# A minibinder against molybdopterin-guanine dinucleotide biosynthesis protein B

The binder covers a surface where a helix bearing aromatic side chains lies beside a long loop rich in acidic residues. That surface belongs to the target, molybdopterin-guanine dinucleotide biosynthesis protein B from Carboxydothermus, and the 63-residue minibinder meets it mainly with its second and third helices. All structures and effects on binding here are computed predictions, not measurements.

Target sequence: MPLILQIVGYSNSGKTTVAEKLVQLFTRHGFKVGVVKHDVHGFEVDQPGKDTYRYRQAGGVKVGILGPGKAAFMVEREVLLEEVFEFYRDMDLILVEGFKNRPFPRIEVIRSEIYQEPFSPPGLLVAVVSDLNLEVDCPVFGFGEIDNLFQFLLKYFEMGGGV

Starting binder sequence: MKELKERFKRENPEAFNRFLAIEALLEAGLQDHAEKLYERFKKNYPDEKEMIEVLKELVEEYR

In silico complex, binder last:
Amino acid sequence: MPLILQIVGYSNSGKTTVAEKLVQLFTRHGFKVGVVKHDVHGFEVDQPGKDTYRYRQAGGVKVGILGPGKAAFMVEREVLLEEVFEFYRDMDLILVEGFKNRPFPRIEVIRSEIYQEPFSPPGLLVAVVSDLNLEVDCPVFGFGEIDNLFQFLLKYFEMGGGV
Amino acid sequence: MKELKERFKRENPEAFNRFLAIEALLEAGLQDHAEKLYERFKKNYPDEKEMIEVLKELVEEYR
Repeated sequence: MPLILQIVGYSNSGKTTVAEKLVQLFTRHGFKVGVVKHDVHGFEVDQPGKDTYRYRQAGGVKVGILGPGKAAFMVEREVLLEEVFEFYRDMDLILVEGFKNRPFPRIEVIRSEIYQEPFSPPGLLVAVVSDLNLEVDCPVFGFGEIDNLFQFLLKYFEMGGGV
Repeated sequence: MKELKERFKRENPEAFNRFLAIEALLEAGLQDHAEKLYERFKKNYPDEKEMIEVLKELVEEYR
């Protein structure tokens, strides 16, 4: 079972930037990383005119495209987060951006221009990334300290066992 | 230490998670972060005397 680690925060707090840096750091250190993001506003990742787009418009519920060294799958129904975890079972870790109501260990990203106190239950907070000097019971890292956050995560989750 | 940590985990899982975070910071070479959290640990879990003493020794060992 992969490690599941959430990255949460209000819009424009820097979640995506922190997540991207962590993916880079974990990948450089030989870990297989899965990522899933909650988007509540709707999204489109395909383009009109492509064969895959045409199949989805025609009513295809699952549309896949496979090529050398990569694949994409689009699903035109609700997919539960647990279904994603099963699909990602061959990963070393899964970074979950958002899904604030889920009970996984998490990093909360707090940019002072947006908000000033964690909204996460204290028992779920592994760390905070913030430009503030917050009084919380977990480590707080600045936005310039993501390498330090990464090293902490390796020790805290005992991820050096395979090395 | 493994048996000691298993007892800590059983007796106070919440405090034990904070113990593990401080230990992980020390092992990662993040002494200043670890010492800050150790001071908060003493304030927030004053009755966890044995955990406090073990953490004190760890903090001093890594200095």

Every target residue mentioned is numbered above 100, and all lower numbers belong to the binder. Each design is made from, and compared with, the working design, meaning the best one so far.

## The end of helix 2 and the adjoining loop

Is A28Y affinity-enhancing, affinity-reducing or affinity-neutral?

Result: Predicted to be strongly affinity-reducing. A28 rests against Q151 on the target helix, and with tyrosine there the binder cannot be placed reliably. The ring probably needs more room than this spot offers.

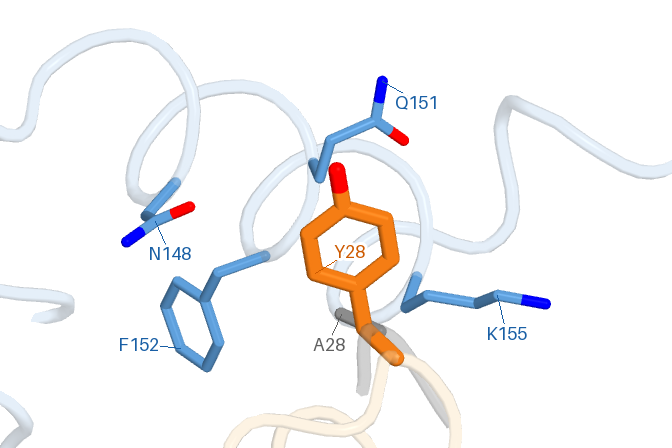
A28Y beside target Q151, F152 and K155, with the old side chain gray, the new one orange and target residues blue. Each close-up shows one of several predicted models, with close polar atoms joined by dashes; a bond that most other predictions lack is treated as absent in the text.

How does L30Y change affinity for the target?

Result: It is expected to lower it greatly. L30, in the binder's loop, lies against target F141 and N148, whereas the variant has no trustworthy binding mode. A longer, rigid side chain with a polar tip may fit poorly here.

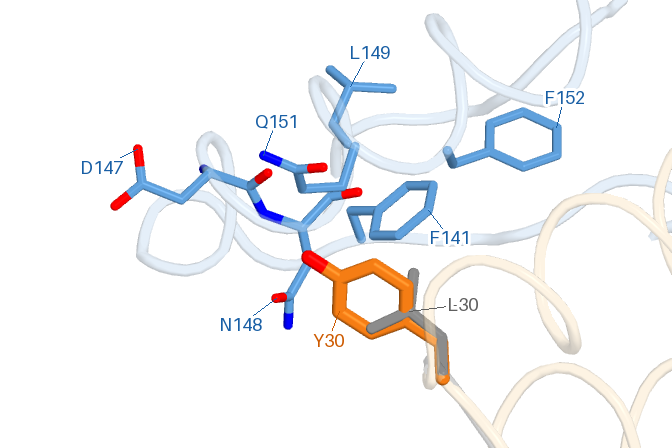
L30Y laid onto the earlier design's pose, near target F141 and N148.

## Along the target's long loop

Does H33K make the binder bind better?

Result: Yes, predicted binding goes up. Like histidine, lysine at this helix 3 position hydrogen-bonds to the target's V140 backbone and touches F141, but the hydrogen bond to E145 becomes a salt bridge. Lysine's compact charged tip probably suits that acid. H33K joins the working design.

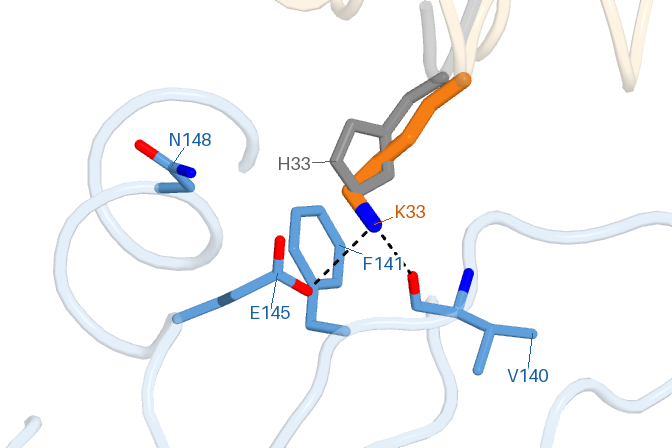
H33K with target V140, F141 and E145.

Tighter or looser binding after K33R?

Result: Looser, as modelled. Arginine makes the same kinds of contact with V140, F141 and E145, so the contacts do not explain the drop. K33 stays.

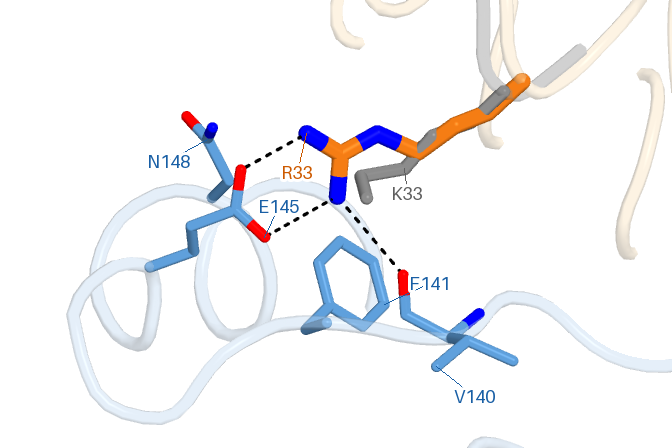
K33R with target V140, F141 and E145.

Does the L25G design lose or gain affinity?

Result: Neither gain nor loss is predicted. L25, on helix 2, nestles against target P139 and F152, while glycine only grazes F152. Elsewhere, R18 gains a hydrogen bond to the D137 backbone and K36 a salt bridge to E135, which may offset the lost packing. The working design keeps L25.

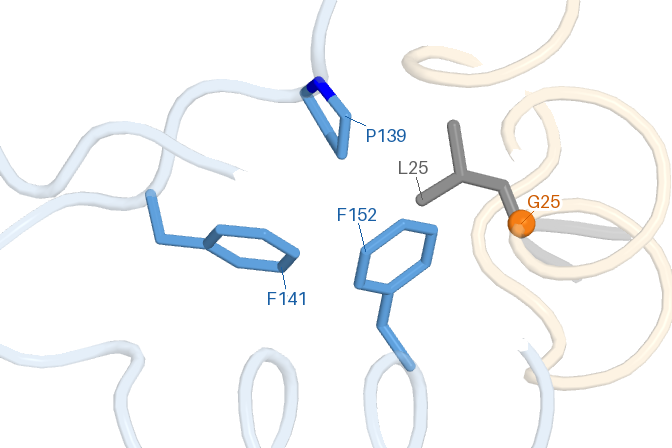
L25G with target P139, F141 and F152.

Is the binder worse after R40Y?

Result: No, it is expected to bind about the same. R40, on helix 3, forms salt bridges with target E135 and D137 and a hydrogen bond to the V136 backbone, whereas tyrosine merely leans on E135. D137 also loses its bond to N44 but gains interactions with R18 and Y45, perhaps in compensation. The mutation is not kept.

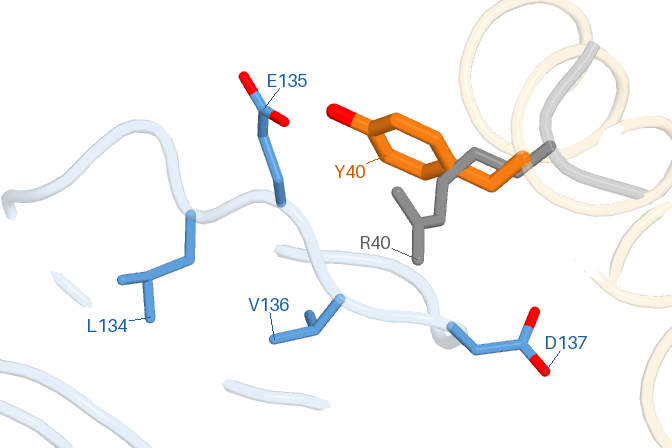
R40Y with target E135, V136 and D137.

## Where helices 2 and 3 meet the target's loops and aromatic patch

Which category fits N17Q/L37F: affinity-enhancing, affinity-reducing or affinity-neutral?

Result: Affinity-enhancing, by prediction. N17 only brushes target Y156, while the longer glutamine hydrogen-bonds to the backbone of G123 and L125. F37 covers the same D137, C138 and P139 stretch as leucine did. The salt bridge to D137 passes from R40 to R18, L20 leaves Y156, and E14 comes near the like-charged D137. Neither mutation can be credited alone, and both enter the working design.

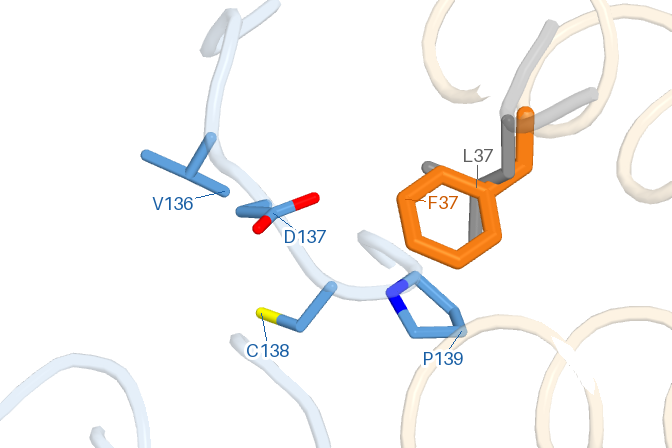
L37F with target D137, C138 and P139.

What does Q17V do to affinity?

Result: It lowers predicted affinity sharply. Valine's side chain cannot hydrogen-bond to the G123 and L125 backbone, and it settles against target Y156 and M159 instead. R18 loses its bond to P122, and A21 its contact with Y156. Glutamine's amide may help hold this end of helix 2 in place.

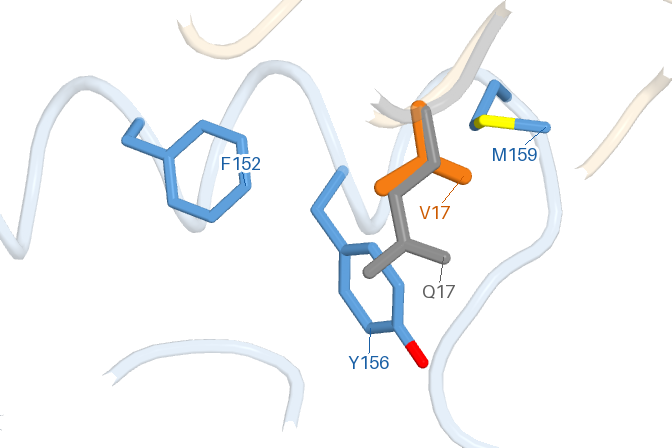
Q17V near target F152, Y156 and M159, with the old binder laid onto the new pose.

Does A21W improve binding?

Result: No, it is modelled to bind far worse. A21 sits among target P139, F152 and Y156. Tryptophan also reaches D137 and C138, but the hydrogen bonds from Q17 to G123 and from R18 to P122 disappear. Its bulk probably props the helix away from those backbone partners.

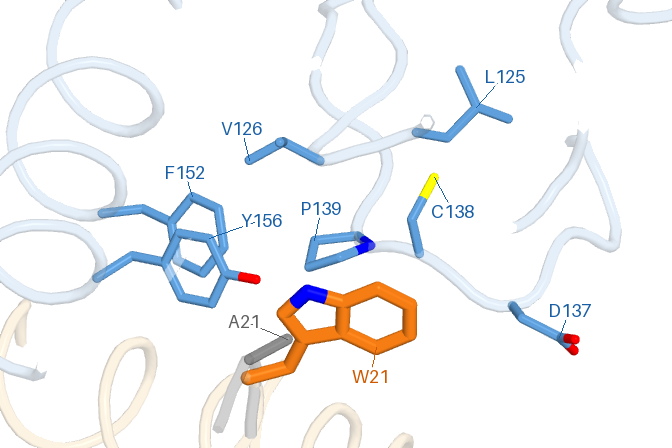
A21W with target D137, C138, P139, F152 and Y156.

Is binding tighter or looser with Q17L/Y45N?

Result: Looser, in the prediction. Leucine trades glutamine's hydrogen bonds for nonpolar contact with target F152 and Y156. Y45, in a binder loop, touches and hydrogen-bonds to D137, while asparagine finds no lasting partner. The binder also shifts on the target. Either lost attachment could matter, and neither mutation is kept.

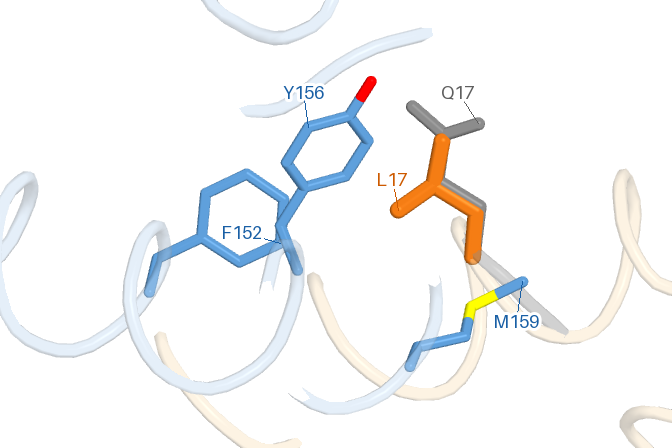
Q17L near target F152, Y156 and M159, with the old binder laid onto the new pose.

## Helix 2 against the target helix

Relative to the working design, does A28L gain or lose affinity?

Result: It loses a great deal of predicted affinity. Leucine extends alanine's Q151 contact to F152 and K155, but Q17 parts from G123, A24 from Y156 and L30 from F141. As with tyrosine here, a larger side chain seems to disturb how the binder sits.

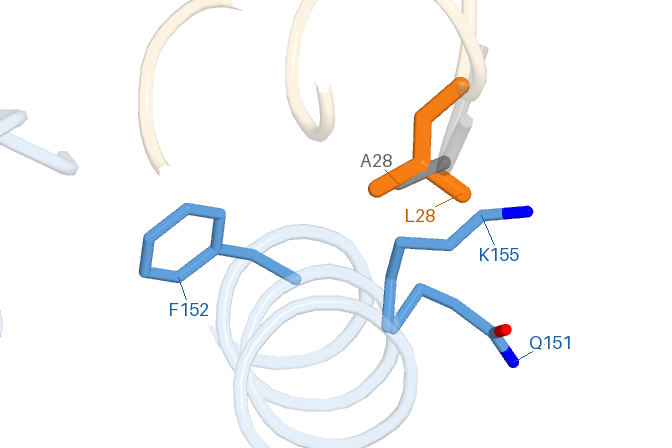
A28L with target Q151, F152 and K155.

Does A24V make a worse binder than the working design?

Result: Yes, computed binding is much worse. A24 fits against target F152, K155 and Y156. Valine loses Y156, the binder moves, and the bonds from Q17 to G123 and R18 to P122 break. The helices appear too close here for even a modest branched side chain.

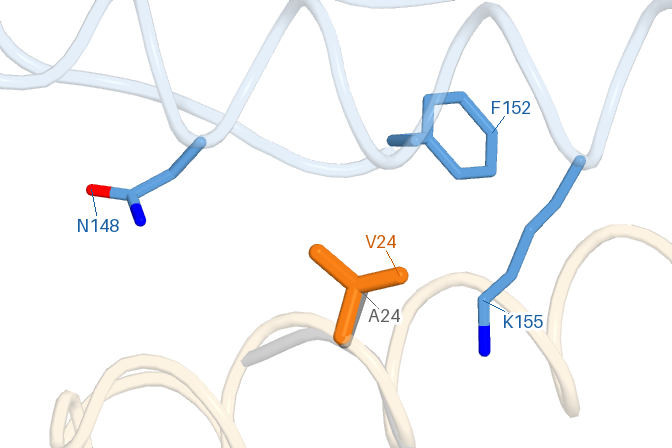
A24V near target F152 and K155, with the old binder laid onto the new pose.

Does L25I count as affinity-enhancing, affinity-reducing or affinity-neutral?

Result: Strongly affinity-reducing, as computed. Isoleucine touches P139 and F152 just as leucine does, although L30 loses contact with F141. That hardly explains so large a drop. Since glycine is tolerated, branching next to the backbone may be more harmful here than empty space.

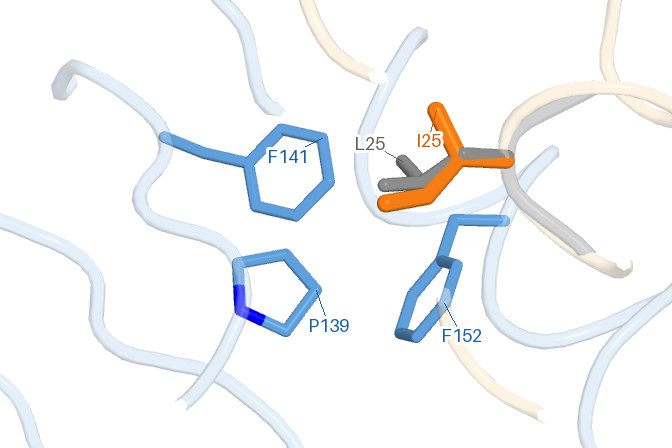
L25I with target P139, F141 and F152.

## The acidic loop and its surroundings

How does affinity respond to Y45R?

Result: It is predicted to rise. Tyrosine's hydrogen bond and packing with target D137 give way to a salt bridge, while N44 loses its bond to the same residue. A long, positive side chain plausibly suits this aspartate better. Y45R is carried forward.

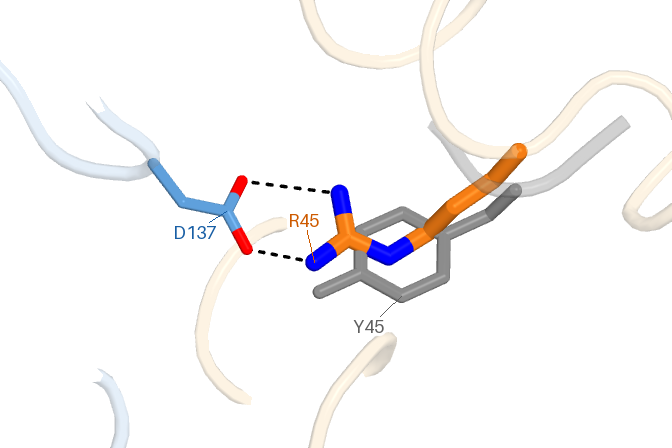
Y45R with target D137.

Does the binder hold the target better with L25E?

Result: No, predicted binding is far worse. Leucine lies against P139 and F152, and with glutamate no dependable arrangement of the complex emerges. Burying a charge against these nonpolar residues is probably costly.

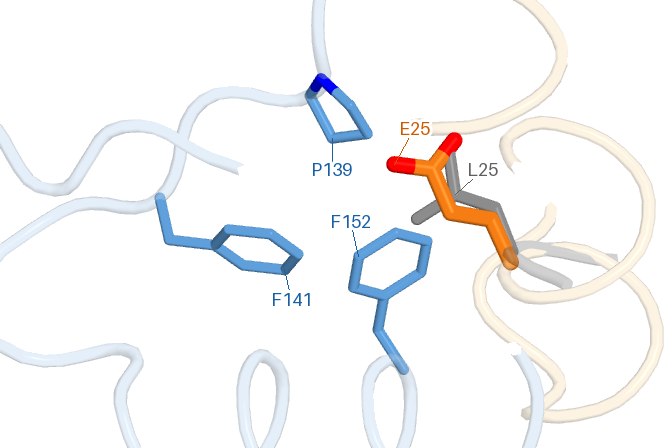
L25E laid onto the earlier design's pose, near target P139, F141 and F152.

Tighter or looser after K36S?

Result: Neither, really, as modelled. K36, on helix 3, hydrogen-bonds to target N133, and the short serine makes no consistent contact. That bond seems to contribute little. The working design retains K36.

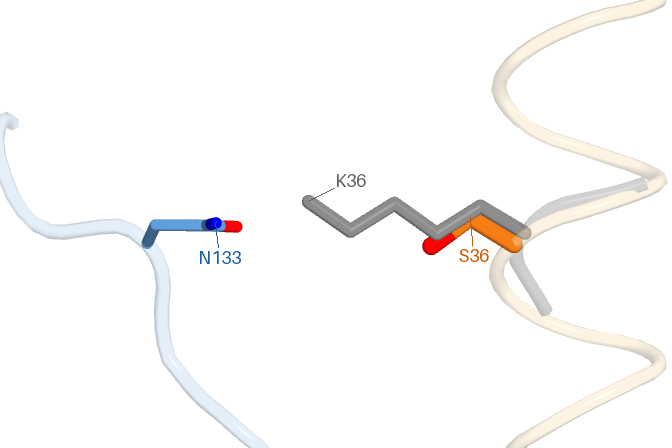
K36S with target N133.

Is affinity gained or lost with R18Y?

Result: A large loss is predicted. R18, on helix 2, hydrogen-bonds to the backbone of target P122 and D137 and forms a salt bridge with D137. Tyrosine still touches and hydrogen-bonds to D137, but gives up the charge pairing and the P122 link. Arginine's ability to span these target segments probably matters.

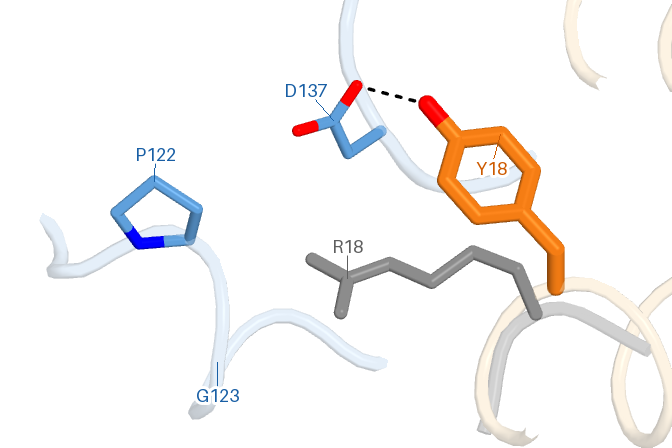
R18Y with target P122, G123 and D137.

Is the R18H/A28D design a worse binder than the working design?

Result: Yes, it is expected to bind far worse. No reliable placement is found, so the new contacts are unknown. Histidine may be too short to link P122 and D137, and aspartate may fit poorly in alanine's spot against Q151. Their effects cannot be separated.

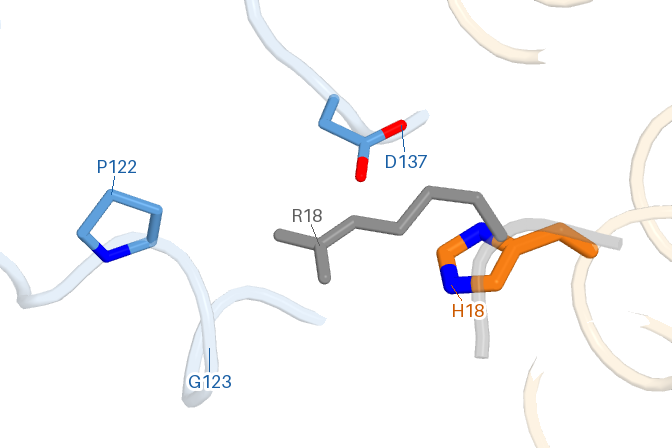
R18H with target P122, G123 and D137.

## The whole interface

The best design carries N17Q/H33K/L37F/Y45R. It is predicted to bind far better than the start, and its interface is modelled with confidence.

Final binder sequence: MKELKERFKRENPEAFQRFLAIEALLEAGLQDKAEKFYERFKKNRPDEKEMIEVLKELVEEYR

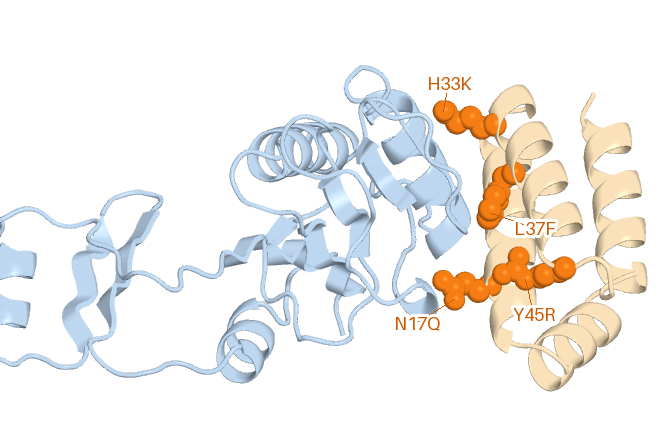
The final complex, with the target pale blue, the binder pale orange and side chains that differ from the start as orange spheres.

What does this target want from a binder?

Against the target helix that bears Q151, F152 and Y156, the predictions favor small side chains: alanine at binder positions 21, 24 and 28. Nonpolar residues flank them, with L25 and F37 over P139 and L30 against F141, although F37 is never tested alone.

Around that center, they favor long polar side chains. Q17 reaches the G123 and L125 backbone, R18 links P122 to D137, R45 pairs with D137, and position 33 pairs with E145, preferably through lysine. Positions 36 and 40 appear more forgiving.

The predictions argue against extra bulk at 21, 24 or 28, tyrosine at 18 or 30, and nonpolar replacements at 17. Position 25 accepts glycine but not isoleucine or glutamate. On this surface, a side chain that touches more of the target can still weaken predicted binding, probably by pulling its neighbors from their partners.